Designing a minibinder against an FMN-binding domain protein

Our target is an FMN-binding domain protein from Veillonellaceae.

Target sequence: MKNLKKYGAAAAAGLVAATLLSGCGDTKEAPASEGSTKSGLTQYKPPKVDTKGLLSKAKDGTFEGKSAANGEGEYSIISITVKDHKITAATFDGFLKDGKRKGEDYGKTNGKIENKVYYNKAQLALKANKTYAEALLQKQELNKVDGISGATLSYKQFFDAAQRALEEAGK

Starting binder: QNLVKGLPKRALLYIRRKYQERRARKAAGLPIPYSDEDEDQPIPVNAMSDEQFDRVMAQVEAELQ

This is the structural model for those sequences.
């Protein structure tokens, strides 16, 4: 029987690799940011993005941004249309690992709603994607778009994707 | 009772990933970070005791077979 005490006492090679990350220079810069200490780590704080500066440099066009994938390989893509240095349209969609767009079947199992609670949560998270895109369109500033309770993963992917699209626009 | 019945594979894999992460961090003596992804998941893991998580994981493993 593997027991918790054995693992705790062994503090195996995995421990060494894990502890290397907290101060290791081969990942990101050391946590010089003094880190607010909540429940294991800070809430997601989006980086500051100079949306007005990027838009002022942008030509008319449509620019895409693809978020980093999460642990299950899911990602999101935003498409931002700029005209006269303003965002005139934005669409934001989530995708499964295999590249299928998250749609009405998102949250189903084998083509059916096998778990109603999960299906409802999944569909509410998809609705939040529209809200994020609309808020960006209305506010014209990425940092003014707030996260929605119950759609935090979507918010992280939205912000990452939107930042990438705006940076592309401002090249 | 089967708490993971009817969940798609991606939801089962989320639970497994978080379980493995929690075990690894506990073995390393590190704090367990709050998972922001719970809000998008059918079975939130942030509030699970170790005993609850072990039981849920047995069900996840059975469903993934």
């Amino acid at each position: 029987m593997k027991n918790l005490k054995k693992y705790g006492a062994a503090a195996a090679a995995g421990l060494v690799a894990a502890t290397l990350l907290s101060g290791c220079g081969d990942t990101k810069e050391a946590p010089a940011s003094e880190g607010s200490t909540k429940s294991g780590l800070t809430q997601y704080k989006p980086p500051k993005v100079d949306t007005k500066g990027l838009l002022s440099k942008a030509k008319d066009g449509t620019f895409e941004g693809k978020s980093a994938a999460n642990g299950e390989g899911e990602y999101s893509i935003i498409s931002i249309t700029v005209k006269d240095h303003k965002i005139t349209a934005a669409t934001f969609d989530g995708f499964l690992k295999d590249g299928k767009r998250k749609g009405e079947d998102y949250g189903k199992t084998n083509g059916k709603i096998e778990n109603k609670v999960y299906y409802n949560k999944a569909q509410l998270a998809l609705k939040a994607n529209k809200t994020y895109a609309e808020a960006l369109l209305q506010k014209q500033e990425l940092n003014k778009v707030d996260g929605i309770s119950g759609a935090t993963l979507s918010y992280k992917q939205f912000f990452d994707a939107a930042q990438r699209a705006l940076e592309e626009a401002g090249k | 009772q089967n708490l993971v019945k009817g969940l798609p594979k991606r939801a089962l894999l989320y639970i497994r990933r978080k379980y493995q992460e929690r075990r690894a961090r506990k073995a390393a003596g590190l704090p367990i970070p709050y998972s922001d992804e719970d809000e998008d998941q059918p079975i939130p893991v942030n509030a699970m005791s170790d005993e609850q998580f072990d039981r849920v994981m047995a069900q996840v493993e059975a469903e993934l077979q």

Every structure and binding outcome here comes from computation, not from experiment.

We begin with two replacements in the binder, Tyr34 to Glu and Glu39 to Asn. Predicted affinity is higher. Loop position 34 goes from no stable contact to grazing the target. Glu39 hydrogen-bonds to the target's Gly150 and Thr152, whereas the shorter, neutral Asn settles against Ala125, Gly150 and Ala151, bonding backbone to backbone with Gly150. That nonpolar patch may prefer an uncharged neighbour, though neither replacement is tested alone. This design becomes the current lead.

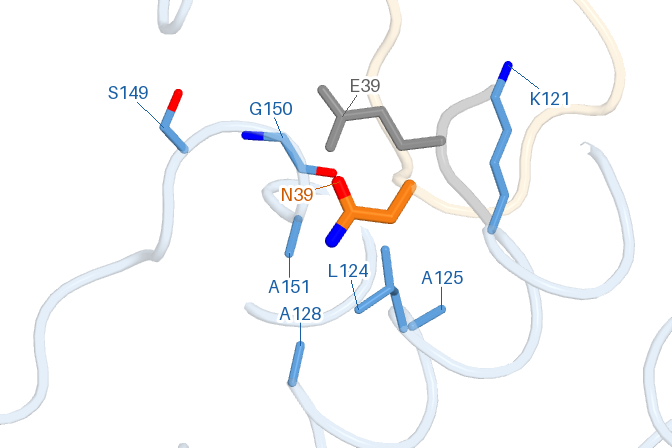
Binder Glu39 to Asn, with the old side chain gray, the new one orange, and target residues including Ala125, Gly150 and Ala151 blue. These views use one predicted model apiece and draw its polar contacts as dashes; the text follows the consensus of the predictions, so the two can differ.

Next come Gly6 to Asn and Leu7 to Met, and the design is predicted to bind more weakly. Asn6 keeps the loop's backbone hydrogen bond to target Thr109 and reaches Glu114. But where Leu7 rests on both Asn115 and Tyr118 of the target, Met holds only Tyr118, and binder Asn39 loses its grip on target Gly150. Either loss could matter, and we keep neither replacement.

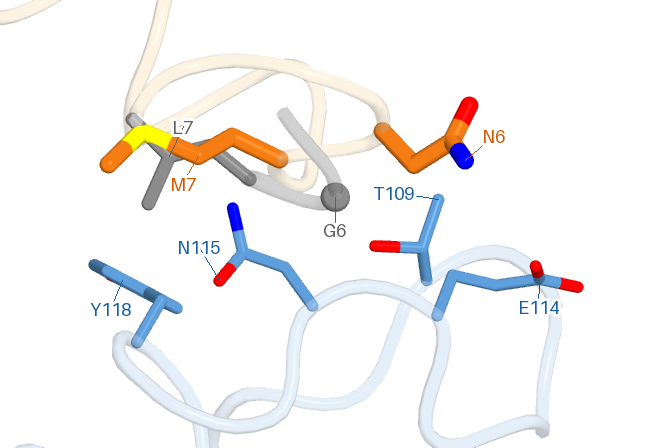
Binder Gly6 to Asn and Leu7 to Met, beside target Thr109, Glu114, Asn115 and Tyr118.

In the same loop, we try Lys5 to Asp with Gly6 to Leu. The result is inferior by the score. The backbone hydrogen bonds to target Asn115 and Thr109 survive, and Leu6 adds contact with target Glu114. The binder shifts, but the contacts offer no clear explanation. The current lead stands.

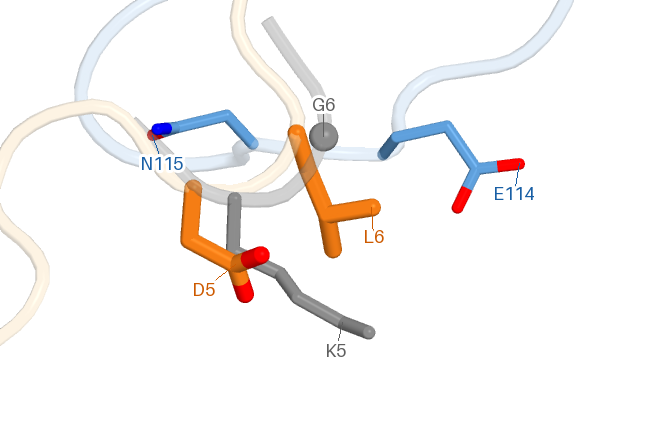
Binder Lys5 to Asp and Gly6 to Leu, with target Glu114 and Asn115.

With Ile32 to Val and Glu34 to Arg, predicted affinity is essentially unchanged. Neither side chain at 32 engages the target, and Arg34 gives up only a faint touch on target Ser33 and Leu41. Binder residues 38 and 39 shed some contacts while Glu37 gains one with target Thr152, apparently at little net cost. We stay with the current lead.

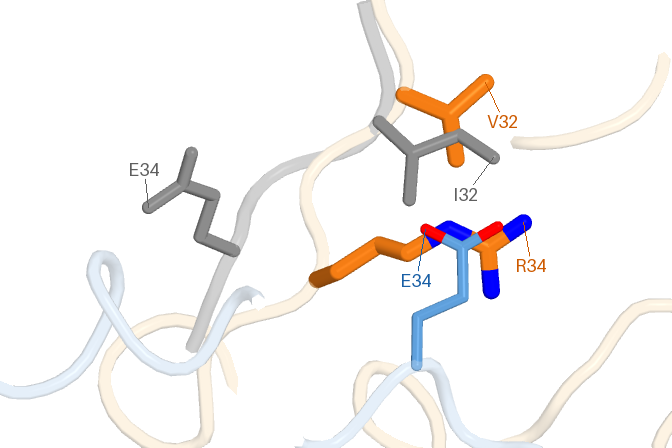
Binder Ile32 to Val and Glu34 to Arg, with the target's own Glu34.

Now take Leu7 to Gly together with Ile32 to Ser. This design is far inferior by the score and is dropped. It cannot be placed reliably on the target, so we have only the old contacts to read. Leu7 lies against target Asn115 and Tyr118, while Ile32 has no lasting partner. Removing the leucine side chain, and loosening the loop with glycine, is the likelier cause.

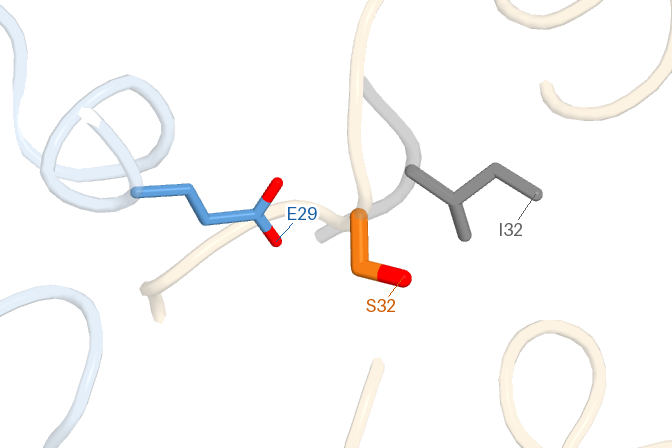
Binder Ile32 to Ser, overlaid on the earlier design's pose, with target Glu29.

Arg17 to Glu, paired with Glu34 to Asp, gives lower predicted affinity. From the binder's first helix, Arg17 leans on target Gly71 and forms a salt bridge with Glu72. Glu17 does neither, and binder Tyr14 also parts from Glu72. Position 34 remains marginal, now brushing target Gly40. Reversing a charge beside an acidic target residue is the probable problem, and the current lead is retained.

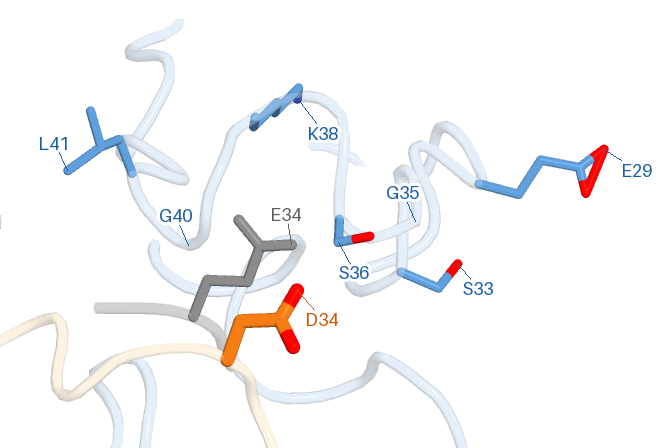
Binder Glu34 to Asp, among target residues including Ser33, Gly40 and Leu41.

Then we have a single replacement, Glu34 to Val, which is predicted to bind more weakly. Valine sits against target Leu41 and Thr42, closer contact than glutamate makes. Binder Asp38 and Asn39 lose contacts as the pose moves, but the same losses accompany Arg34 without a penalty, so they do not settle the cause. Added nonpolar contact evidently guarantees nothing. Glu34 stays.

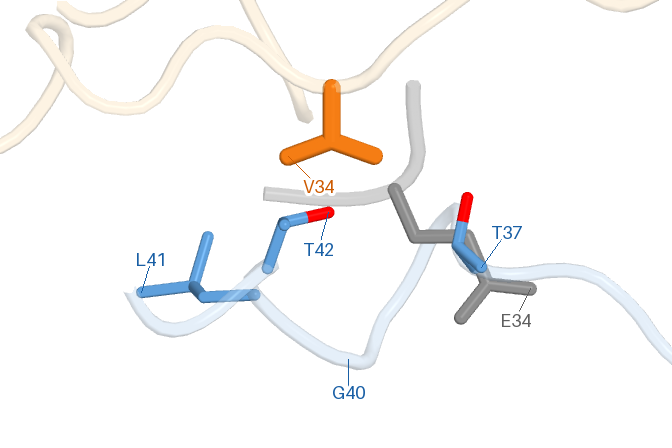
Binder Glu34 to Val, near target Thr37, Gly40, Leu41 and Thr42.

Back in the first helix, we change Arg10 to His. The design is superior by the score. Arginine has a salt bridge to target Glu74 and hydrogen bonds to Tyr106 and Tyr118, but it also brings positive charge close to target Lys102. Histidine gives up those bonds, keeps contact with target Leu96 and Tyr106, and fits against Tyr118. A compact, mostly neutral ring plausibly suits these nonpolar and aromatic neighbours while easing the repulsion. His10 joins the current lead.

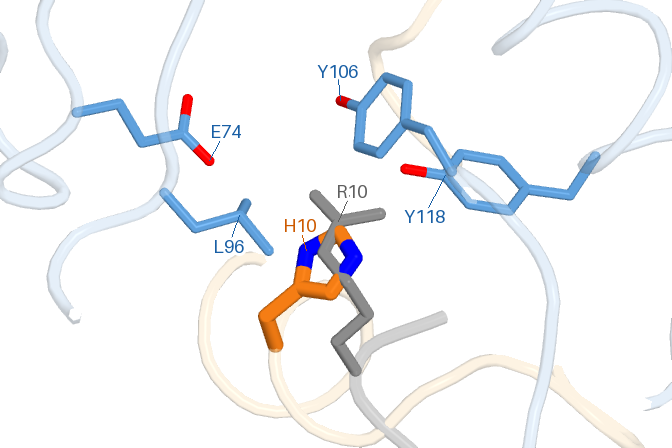
Binder Arg10 to His, with target Glu74, Leu96, Tyr106 and Tyr118.

For Glu37 to Trp with Ala47 to Leu, predicted affinity is much lower. Glu37 only skims target Gly150, Ala151 and Thr152, tryptophan finds no stable partner, and position 47 stays out of contact. Farther off, binder His10 loses target Leu96, and binder Arg17 sits less snugly against target Glu72. The bulky ring may be displacing the binder, though Leu47 could contribute. Both are discarded.

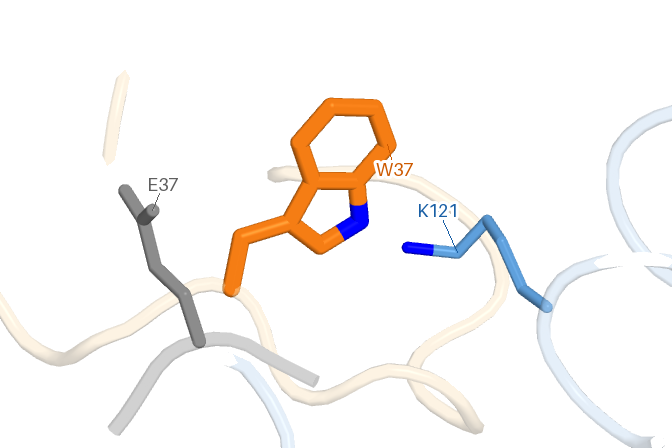
Binder Glu37 to Trp, with target Lys121.

Val4 to Ala and Ile43 to Val leave the design about level by the score. Val4 has just a glancing contact with target Asn115, which alanine loses, and neither residue at 43 engages the target. These loop side chains seem to contribute little, and the current lead carries on unchanged.

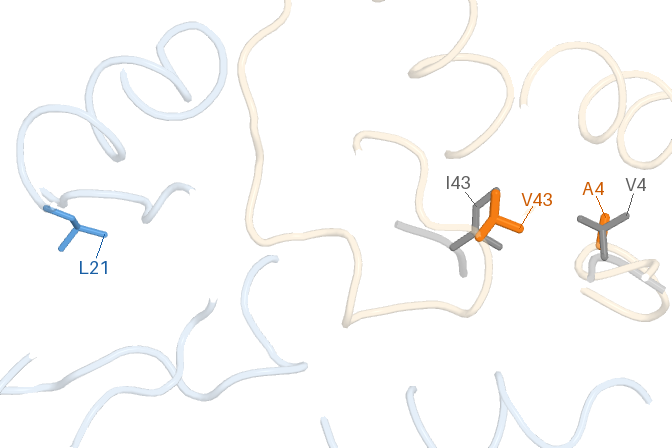
Binder Val4 to Ala and Ile43 to Val, with target Leu21.

Our next design combines Ala11 to Gly and Asp36 to Asn, and it is predicted to bind far more weakly. Ala11 presses its methyl group against target Tyr118, which glycine hardly reaches, and glycine also tends to destabilize helices. Position 36 leaves target Leu153, and binder Asp38 loses its hydrogen bonds to the backbone of target Thr152 and Leu153. New bonds from binder Asn39 apparently cannot compensate. Either replacement could be responsible, and neither is kept.

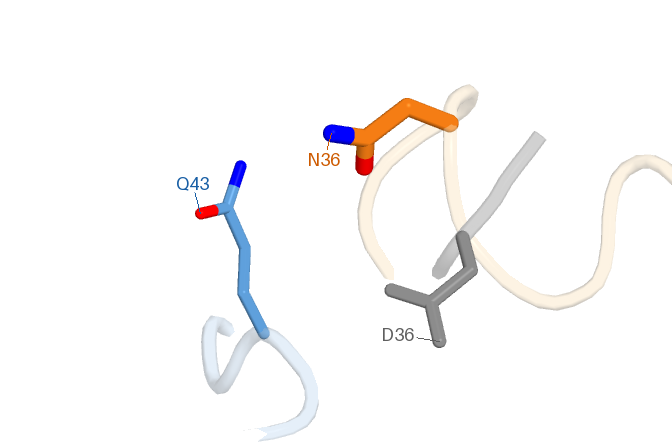
Binder Asp36 to Asn, with target Gln43.

Consider Pro8 to Ala with Pro44 to Glu. Predicted affinity is far lower. The Pro8 ring lies against target Gly107 and Tyr118, and alanine trades that for a backbone hydrogen bond to Thr109. Binder Asp40 also slips off target Tyr106. Position 44 has no stable contact either way, but prolines restrain loops, so extra flexibility at either site may add to the cost. Both prolines remain.

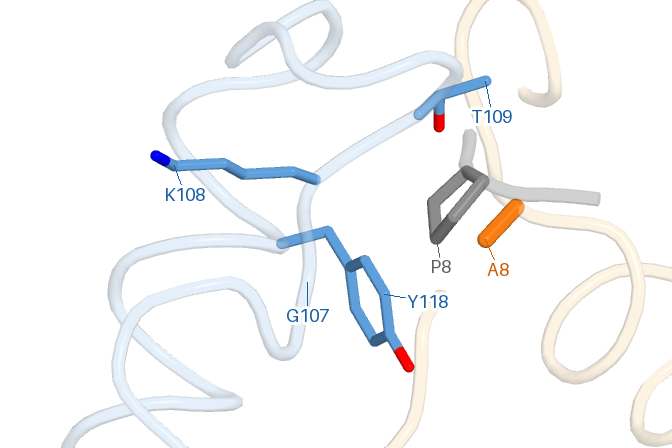
Binder Pro8 to Ala, beside target Gly107, Lys108, Thr109 and Tyr118.

Now Ile32 to Val is paired with Asn39 to Leu, and the design is predicted to bind more tightly. Leucine keeps asparagine's contacts with target Leu124, Ala125 and Gly150, including the bond between backbones, and adds Ala151. Nearby, binder Glu37 gains a backbone bond to target Leu153, while binder Asp38 releases its bonds to Thr152 and Leu153 and settles against target Ser154. Val32 remains out of contact, so a better hydrophobic match at 39 is the likely reason. Both replacements enter the current lead.

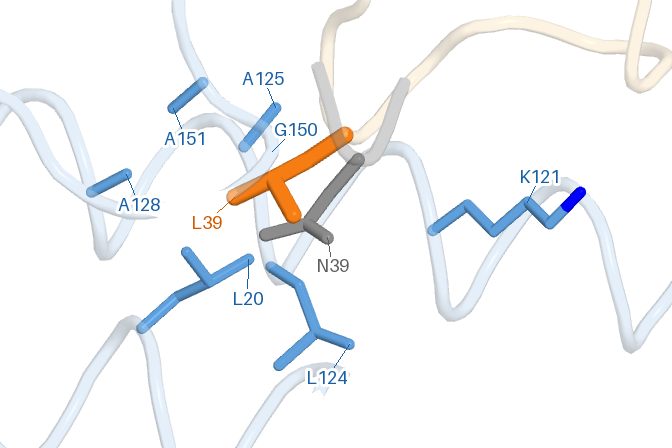
Binder Asn39 to Leu, among target residues including Leu124, Ala125, Gly150 and Ala151.

From there, Tyr14 to Lys with Leu39 to Tyr is inferior by the score. Lys14 still touches target Glu72 and gains a salt bridge to Glu74, but approaches the positive target Lys102, much as Arg10 does in earlier designs. Tyr39 reaches target Ala128 and Ser149 but leaves Ala151, and binder Glu37 loses its backbone bonds to target Thr152 and Leu153. Repulsion, an oversized ring or both may be at work. We keep Tyr14 and Leu39.

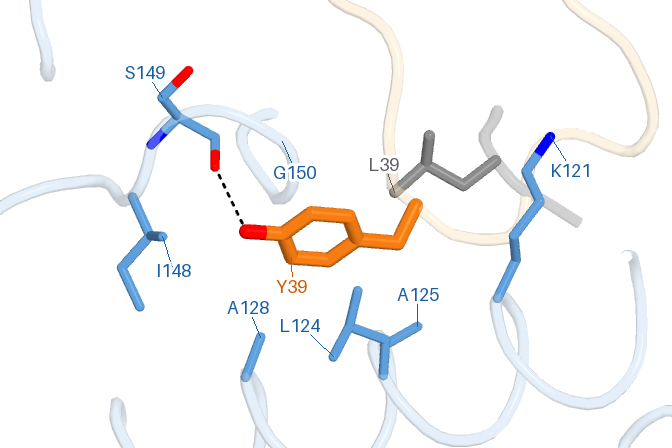
Binder Leu39 to Tyr, with target residues including Leu124, Ala125, Ala128 and Ser149.

With Pro42 to Ile alone, predicted affinity is much lower. Both side chains contact target Tyr118, yet the binder adopts a different pose. Proline's value therefore probably lies in the shape it imposes on the loop, which a hydrophobic side chain alone cannot supply. Pro42 is retained.

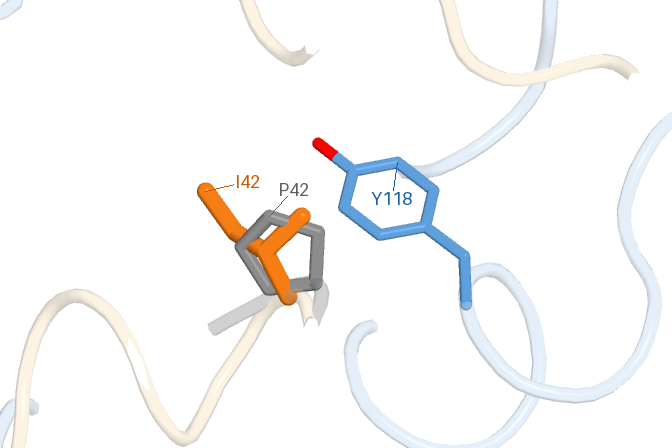
Binder Pro42 to Ile, beside target Tyr118.

The design carrying Asp38 to Ala is predicted to bind much more weakly. Asp38 nestles against target Leu153 and Ser154, hydrogen-bonds to the serine's side chain and backbone, and pairs its own backbone with target Gly150. Alanine holds none of this, and binder Arg17 and Glu37 also lose hydrogen bonds. The short carboxylate appears to anchor this loop, and it stays.

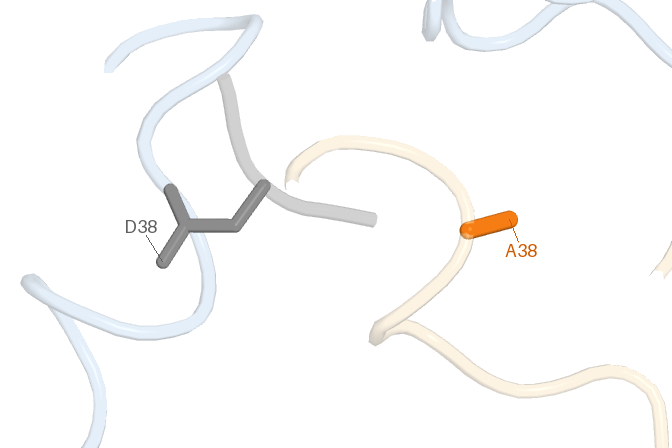
Binder Asp38 to Ala, with no target residue near enough to be drawn.

We turn to Val4 to Thr and Gln41 to Asp, for which predicted affinity is lower. Position 4 still grazes target Asn115, and position 41 keeps its backbone hydrogen bond to target Lys121. These local contacts do not explain the result, though binder Arg17 loses its bond to the backbone of target Gly71 as the pose moves. Neither replacement is adopted.

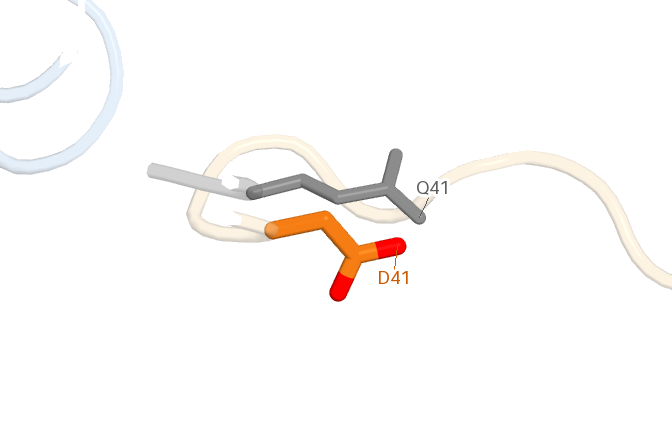
Binder Gln41 to Asp, with no target residue within drawing distance.

The best design overall thus carries Arg10 to His, Ile32 to Val, Tyr34 to Glu and Glu39 to Leu. It is far superior to the start by the score, and its interface is predicted with confidence.

Final binder: QNLVKGLPKHALLYIRRKYQERRARKAAGLPVPESDEDLDQPIPVNAMSDEQFDRVMAQVEAELQ

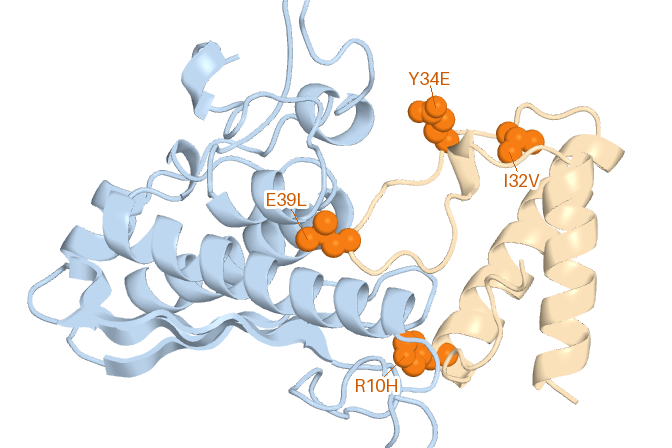
The whole final complex, with the target pale blue, the binder pale orange and side chains that differ from the start as orange spheres.

So what does this target want? The predictions favor compact, largely nonpolar side chains around its Tyr118, supplied by binder Leu7, Pro8, His10, Ala11 and Pro42, with His10 also covering target Leu96 and Tyr106. They favor a positive residue at binder position 17, alongside Tyr14, facing target Glu72. In the binder's acidic loop, they favor Asp38 bonded to target Ser154 and a medium-sized hydrophobic residue at 39 against target Leu124, Ala125 and Ala151, with the backbone paired along target Gly150 to Leu153. Binder Asp36 and Asp40 add salt bridges to target Lys156 and Lys102, though neither is tested alone.

Single replacements argue against losing the binder's Asp38 or Pro42, and against arginine at 10 or valine at 34. Paired replacements suggest, less certainly, avoiding glycine at 7 or 11, removal of the prolines at 8 and 44, negative charge at 17, large aromatic rings at 37 or 39, and lysine at 14, close to the target's Lys102.